Biochemist: The target is a DUF4825 domain-containing protein from Tissierellia bacterium.

Target sequence: MTAQISNLFKIKDKEYDLIGSSGDINFDPRDYGLTPVAPHTANWRGYYYEANIKDKKLVVENLHVNNATDDYPEINGVKPIDEKAESSFYAYYNVDLPIDYTGKILLGYGFLRRYYQHMGYQDPHAYQELLMLTFNNGELVLTKDLSEKAADFRKIVEKDPAAYNKNIKSDLKEYIEKSFSMEIDDYYY

Starting minibinder: MSFDDLKAMAKQAMEMVKEGAKKMDPDDVKEAQEYAMNIYNFVELVKEIAGELSPKLVQRVLRYLSRRLDREMAYIAELIEANDDDDDDD

The predicted pose of the binder on its target:
């Protein structure tokens, strides 16, 4: 799972976990006349979105936001729906706002429970399917299936589990830095 | 969000379990209490070394833990509600 209330990637009706990225995937509701404010501690950003790739373009398909005022503009021809009773947010469904991202995104599907990490982001090798998508200014230009690389890495880990077992007590700073990194390990490039 | 806010969330989760324990399977009560306590203790560990970590990384950790607690509290509420419906059937 990501660090936020769901920034999910849907590809061909599969919901992929965002595991890592080369650089930040920047999207800001302020560019669309909104001022997100946290409705409660559980969602302290004041918004979240579901991403999708449509016609090779990376988009915010659905945007969920709690605005500082009651003024919710129509965005890209989409009127917001009041869902505050259910979620504390208004929702813009199928708003399809562009994300002009350049870089690589690592996506995982089919999580393997035996590799579960209690405190930290899940490792790429914990997924049966692993995809790396390369974007240029929001356009998908390359898809690499890294599922076999993930499987090969799992074999390496299983040969020497102690060498890859993260130990909170031995070096807490190192554990946190590694376990909460969105950086893509060089192994997968 | 602050370390105190997150500790308060963890305590809230433990209190939800305590108050709903009669409507929960004993194994679920134990798991939920341990889960919330593990997060509380991890927050204390992070706070102890927060000055050695970048502010961006600290915020990323707090966001992660906040999301996990929110999902756990929602799950606890679902378990209590499901058994409450069963227990109210006279």
């Amino acid at each position: 799972m990501t660090a936020q209330i769901s920034n999910l990637f849907k590809i061909k009706d599969k919901e992929y976990d965002l595991i890592g990225s080369s650089g930040d995937i920047n999207f800001d509701p302020r560019d669309y006349g909104l001022t997100p404010v946290a409705p409660h501690t559980a969602n302290w950003r004041g918004y979240y979105y579901e991403a999708n790739i449509k016609d090779k373009k990376l988009v915010v398909e659905n945007l969920h936001v709690n605005n500082a005022t009651d003024d919710y503009p129509e965005i890209n021809g989409v009127k917001p729906i009041d869902e505050k009773a259910e979620s504390s947010f208004y929702a813009y469904y199928n708003v399809d706002l562009p994300i002009d991202y350049t870089g690589k995104i690592l996506l995982g599907y089919g999580f393997l429970r035996r590799y579960y990490q209690h405190m930290g982001y899940q490792d790429p090798h914990a997924y049966q399917e692993l995809l790396m998508l390369t974007f240029n200014n929001g356009e998908l230009v390359l898809t690499k299936d890294l599922s076999e690389k993930a499987a090969d890495f799992r074999k390496i880990v299983e040969k020497d589990p102690a060498a890859y077992n993260k130990n909170i007590k031995s070096d807490l700073k190192e554990y946190i830095e590694k376990s909460f990194s969105m950086e893509i390990d060089d192994y997968y490039y | 969000m602050s370390f105190d806010d997150l500790k308060a969330m963890a305590k809230q989760a433990m209190e939800m379990v305590k108050e709903g324990a009669k409507k929960m399977d004993p194994d679920d009560v134990k798991e939920a209490q341990e889960y919330a306590m593990n997060i509380y203790n991890f927050v204390e560990l992070v706070k102890e070394i927060a000055g050695e970590l970048s502010p961006k990384l600290v915020q990323r950790v707090l966001r992660y833990l906040s999301r996990r607690l929110d999902r756990e509290m929602a799950y606890i509420a679902e378990l209590i509600e499901a058994n409450d419906d069963d227990d109210d059937d006279d």

Structural biologist: All structures and binding changes here are computed predictions, not measurements.

Biochemist: The first round edits the binder with L53F, R60H and Y64Q. What do the old residues touch?

Structural biologist: On the target, L53 rests against K173 and I176. R60 and Y64 both contact Y121 and F180, and hydrogen-bond to the backbone of F180 and G120, respectively. The edits are expected to reduce affinity sharply, leaving no reliable pose. Losing aromatic packing at 64 may contribute.

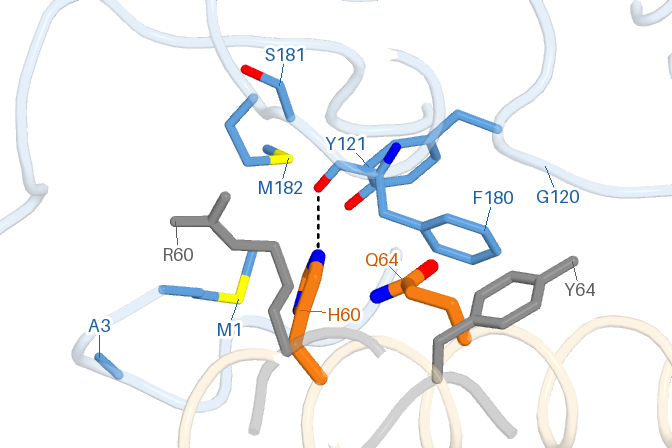
Y64Q and R60H near target G120, Y121 and F180, with old side chains gray, new ones orange and target residues blue. Throughout, dashed lines are the polar contacts of just the one model drawn; a bond that most other predictions lack is treated as absent in the text.

Biochemist: What about I49Q, E52Q and L57Y?

Structural biologist: I49 meets target L172 and K173, E52 grazes K173, and L57 lies against I176 and E177. A large drop in affinity is predicted, with no dependable placement. This target helix may prefer aliphatic partners to polar or bulky ones.

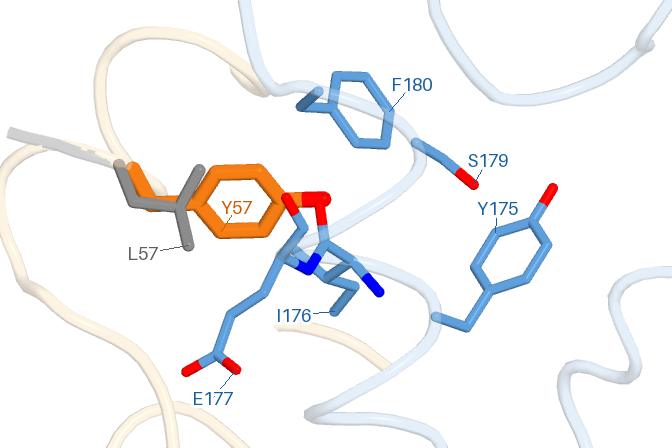
L57Y, overlaid on the earlier pose, beside target I176, E177 and F180.

Biochemist: And M1N, L57N and Q59T?

Structural biologist: Besides L57's helix contacts, M1 touches target T41 and Q59 brushes W44. These edits are expected to reduce affinity. N1 and T59 find no stable partners, N57 only skims the helix, and binder K56 loses its salt bridge to target D24. Thinner hydrophobic packing is a plausible cause.

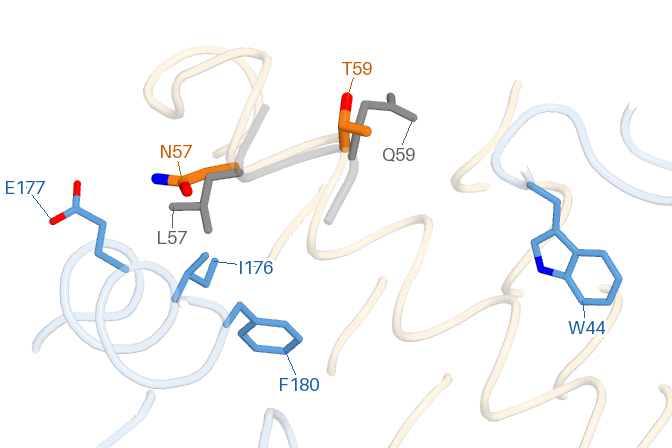
L57N and Q59T with target W44, I176 and E177.

Biochemist: Next come L45F, R63Q and Y64R.

Structural biologist: L45 contacts target L172, R63 lies on W44 near the like-charged R45, and Y64 covers G120, Y121 and F180. Predicted affinity falls steeply, and the pose is uncertain. Any relief of repulsion at 63 may be outweighed by the other edits.

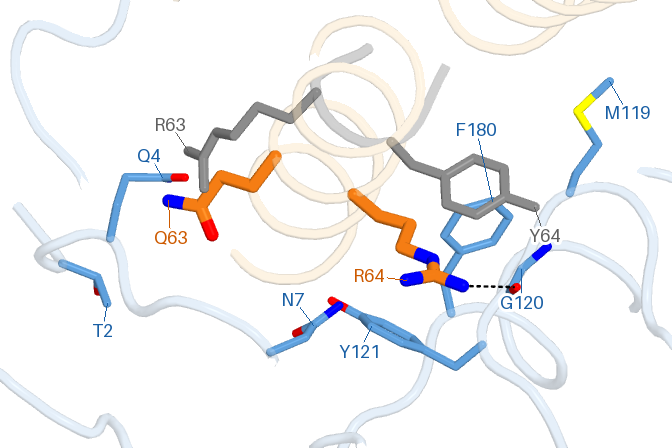
Y64R and R63Q near target G120, Y121 and F180.

Biochemist: Suppose L45F comes with L53I and L65N?

Structural biologist: L45 and L53 line the target helix at L172, K173 and I176, while L65 grazes M119. The set is expected to reduce affinity greatly. With no trustworthy pose, contacts cannot say why, though asparagine may destabilize the binder's third helix.

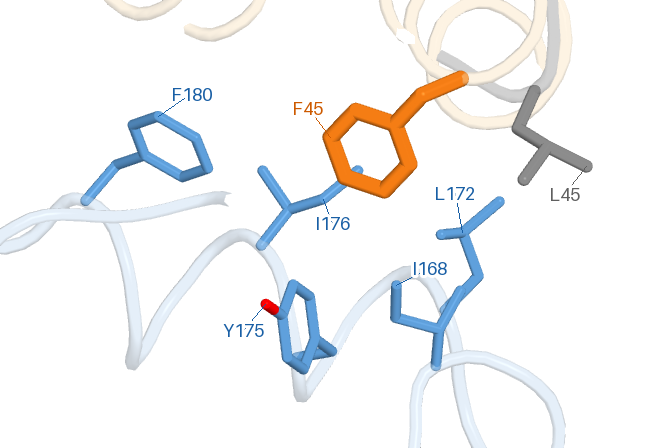
L45F, overlaid on the earlier pose, near target L172 and Y175.

Biochemist: How do K56N, L57R and R67M fare?

Structural biologist: K56 pairs with target D24, L57 sits on I176 and E177, and R67 touches I5. A heavy loss of affinity is expected, and no convincing pose emerges. Removing a salt bridge while putting charge on a hydrophobic contact could explain it.

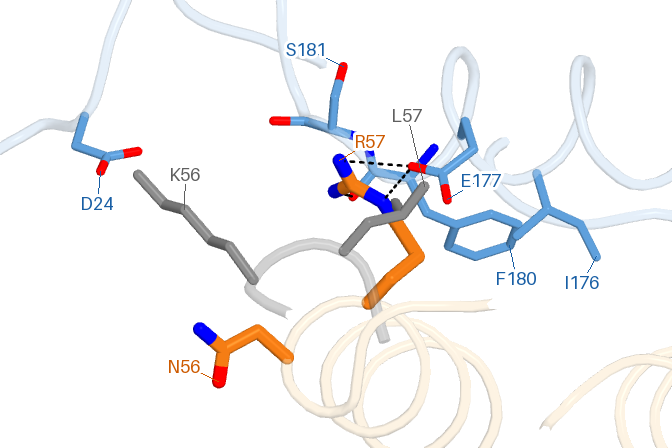
L57R and K56N near target D24, I176 and E177.

Biochemist: Then R60N with R63N?

Structural biologist: R60 lies against target Y121 and F180, and R63 against W44, close to R45. The pair is expected to enhance affinity and becomes the incumbent. N60 keeps the hydrogen bond to F180's backbone and adds a backbone hydrogen bond with Y121, while N63 hydrogen-bonds to R45. Trading repulsion for a polar contact probably helps, but neither edit is tested alone.

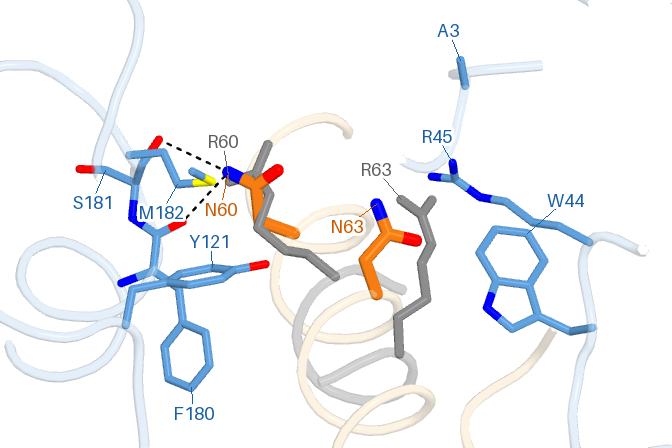
R60N and R63N with target R45, Y121 and F180.

Biochemist: On that incumbent, what of N38E, Y64K and D70F?

Structural biologist: N38 skims target H118 and M119, and D70 skims A42. Y64 covers M119 through Y121 plus F180, hydrogen-bonding to the H118 and G120 backbones. Affinity is expected to decline. E38 reaches H118 and F70 finds target Y48 and F89, but K64 retains only Y121 and F180. The lost hydrogen bonds may outweigh the new packing.

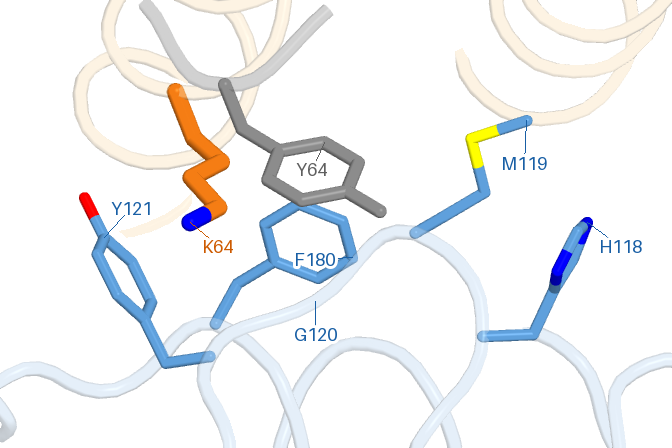
Y64K beside target H118 through Y121 and F180.

Biochemist: Now M1H, E52Q and R67L.

Structural biologist: In the incumbent, M1 touches target W44, E52 brushes K173, and R67 meets Q4. The prediction is reduced affinity. H1 moves to N43, L67 takes up W44, and Q52 stays marginal. Binder N60 loses its Y121 bond and F180 packing, so the cost may be indirect.

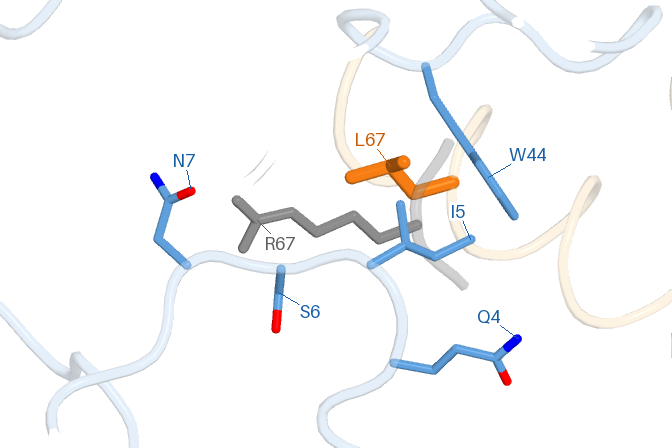
R67L near target Q4 and W44.

Biochemist: What happens with M9I, N38E and M73F?

Structural biologist: M9 rests on target A42, which M73 just reaches, and N38 lightly contacts H118 and M119. These edits are expected to enhance affinity, and all three carry forward. E38 lies against both loop residues and hydrogen-bonds to H118, while binder Y64 and R68 gain contacts with that loop. I9 and F73 make little or no contact, so E38 is the likeliest contributor, although round eight shows it guarantees nothing.

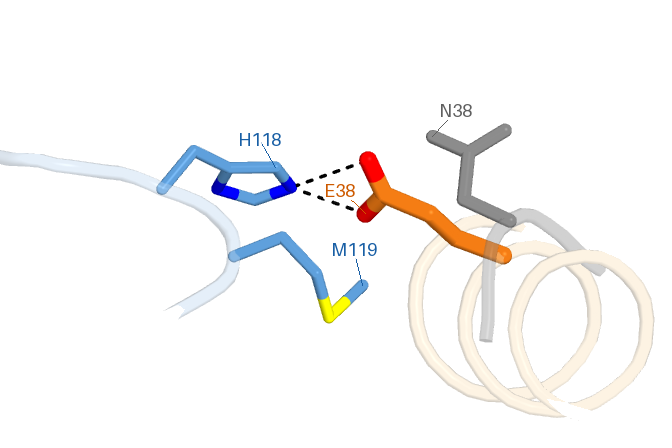
N38E beside target H118 and M119.

Biochemist: And L53G with K56R?

Structural biologist: L53 leans on target I176, and K56 pairs with D24. Modelled affinity drops substantially. R56 actually gains contacts, hydrogen-bonding to S21 and forming salt bridges with D24 and E183, but G53 loses its hold. Glycine may both uncover I176 and loosen the binder's loop.

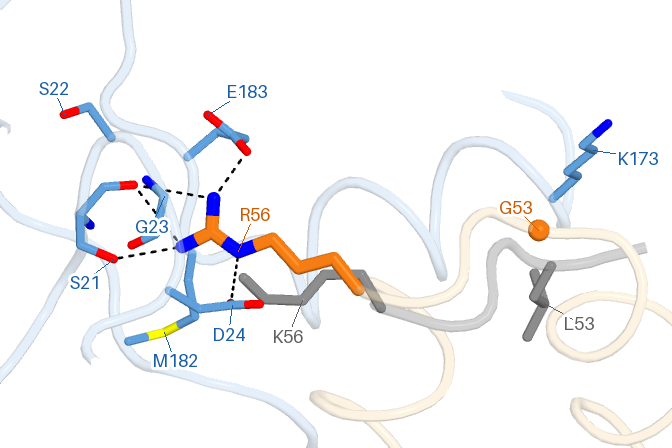
K56R and L53G near target S21, D24, K173 and E183.

Biochemist: How about Q12T, L57N and Y64W?

Structural biologist: Q12 grazes target T41, L57 spans I176, E177 and F180, and Y64 grips the H118 loop. The combination is expected to reduce affinity. T12 has no steady partner, N57 loses F180, and W64 keeps the packing without tyrosine's hydrogen bonds. An aromatic ring alone may not suffice.

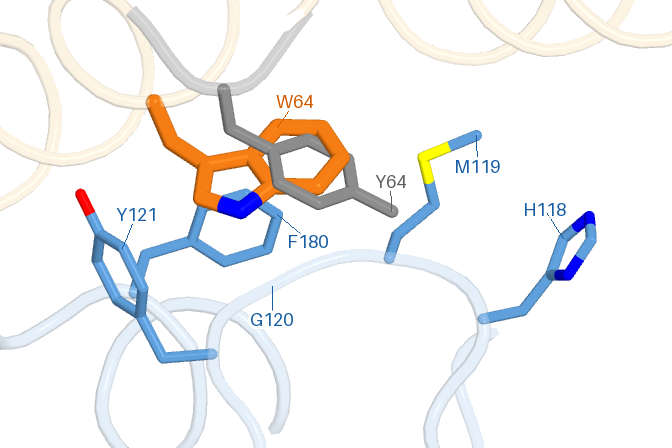
Y64W against target M119, G120, Y121 and F180.

Biochemist: Take N60T and Y64I.

Structural biologist: Both old residues bridge target Y121 and F180, with hydrogen bonds nearby. Expected affinity is much lower. The pose shifts, T60 scarcely reaches either aromatic, and I64 packs without hydrogen bonding. These beta-branched residues probably cannot reproduce the polar network.

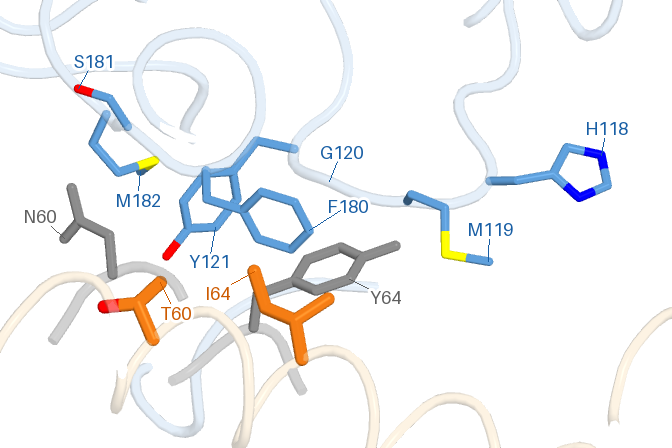
Y64I and N60T near target G120, Y121 and F180.

Biochemist: What do V46W and N60V do?

Structural biologist: V46 contacts target I176, while N60 bonds with Y121 and F180. They are expected to reduce affinity severely, with no credible pose. Tryptophan may crowd the helix, and valine's side chain cannot hydrogen-bond.

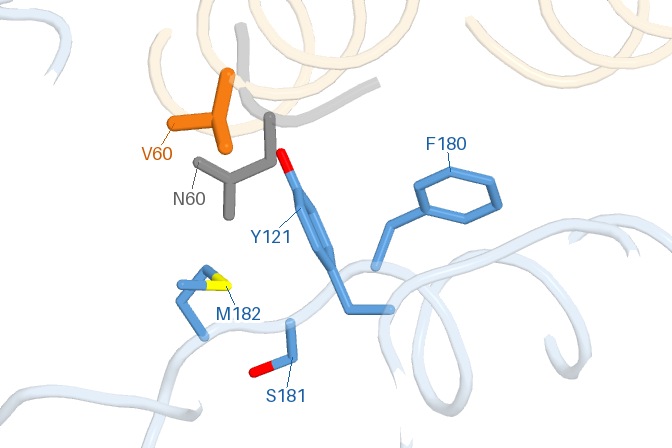
N60V, overlaid on the earlier pose, near target Y121 and F180.

Biochemist: And N60M with V61F?

Structural biologist: N60 and V61 both sit against target F180. The predicted loss of affinity is large. F61 touches I176 and F180, but M60 contacts S181 instead of making asparagine's bonds, and binder Y64 loses H118 and M119. Extra bulk seems a poor substitute for those interactions.

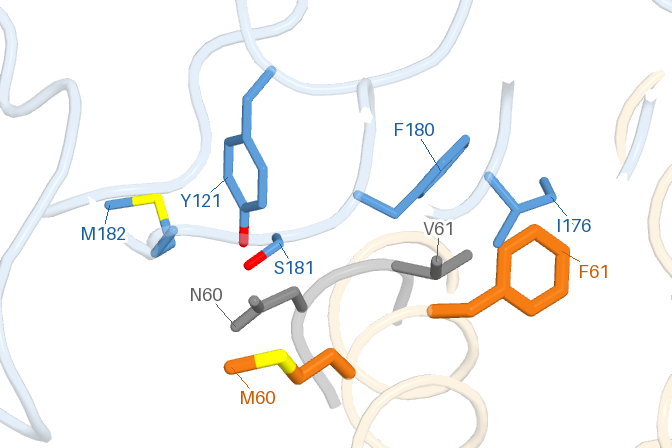
N60M and V61F near target I176, F180 and S181.

Biochemist: Which design comes out best?

Structural biologist: The round ten incumbent, carrying M9I, N38E, R60N, R63N and M73F. Its modelled interface is confident, and its expected affinity is far above the start's.

Final sequence: MSFDDLKAIAKQAMEMVKEGAKKMDPDDVKEAQEYAMEIYNFVELVKEIAGELSPKLVQNVLNYLSRRLDREFAYIAELIEANDDDDDDD

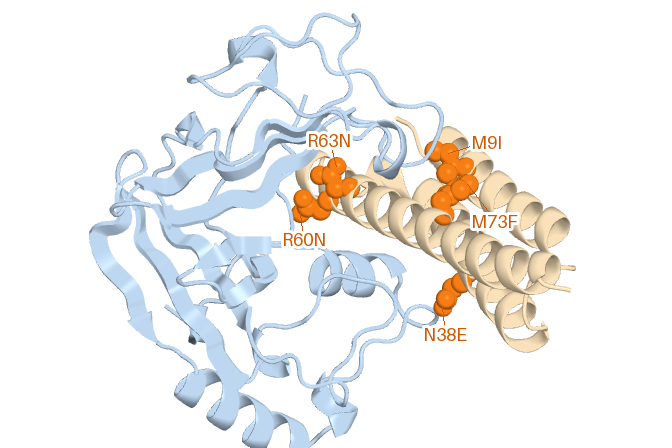
The final complex, with the target pale blue, the binder pale orange and changed side chains as orange spheres.

Biochemist: So what does this target want?

Structural biologist: The predictions favor hydrophobic binder residues along the target's L172 to F180 helix: F42, V46, I49, L53, L57 and V61. At the target's H118 to Y121 loop, they favor packing combined with hydrogen bonding, from binder E38, N60, Y64 and R68. Binder K56 complements target D24, and a neutral residue at 63 avoids repelling target R45.

They disfavor replacing Y64, putting hydrophobic or beta-branched residues at 60, polar ones at 49 or 57, glycine at 53, or bulky aromatics along the helix contact. Since the edits always come in groups, these single-position preferences remain inferences.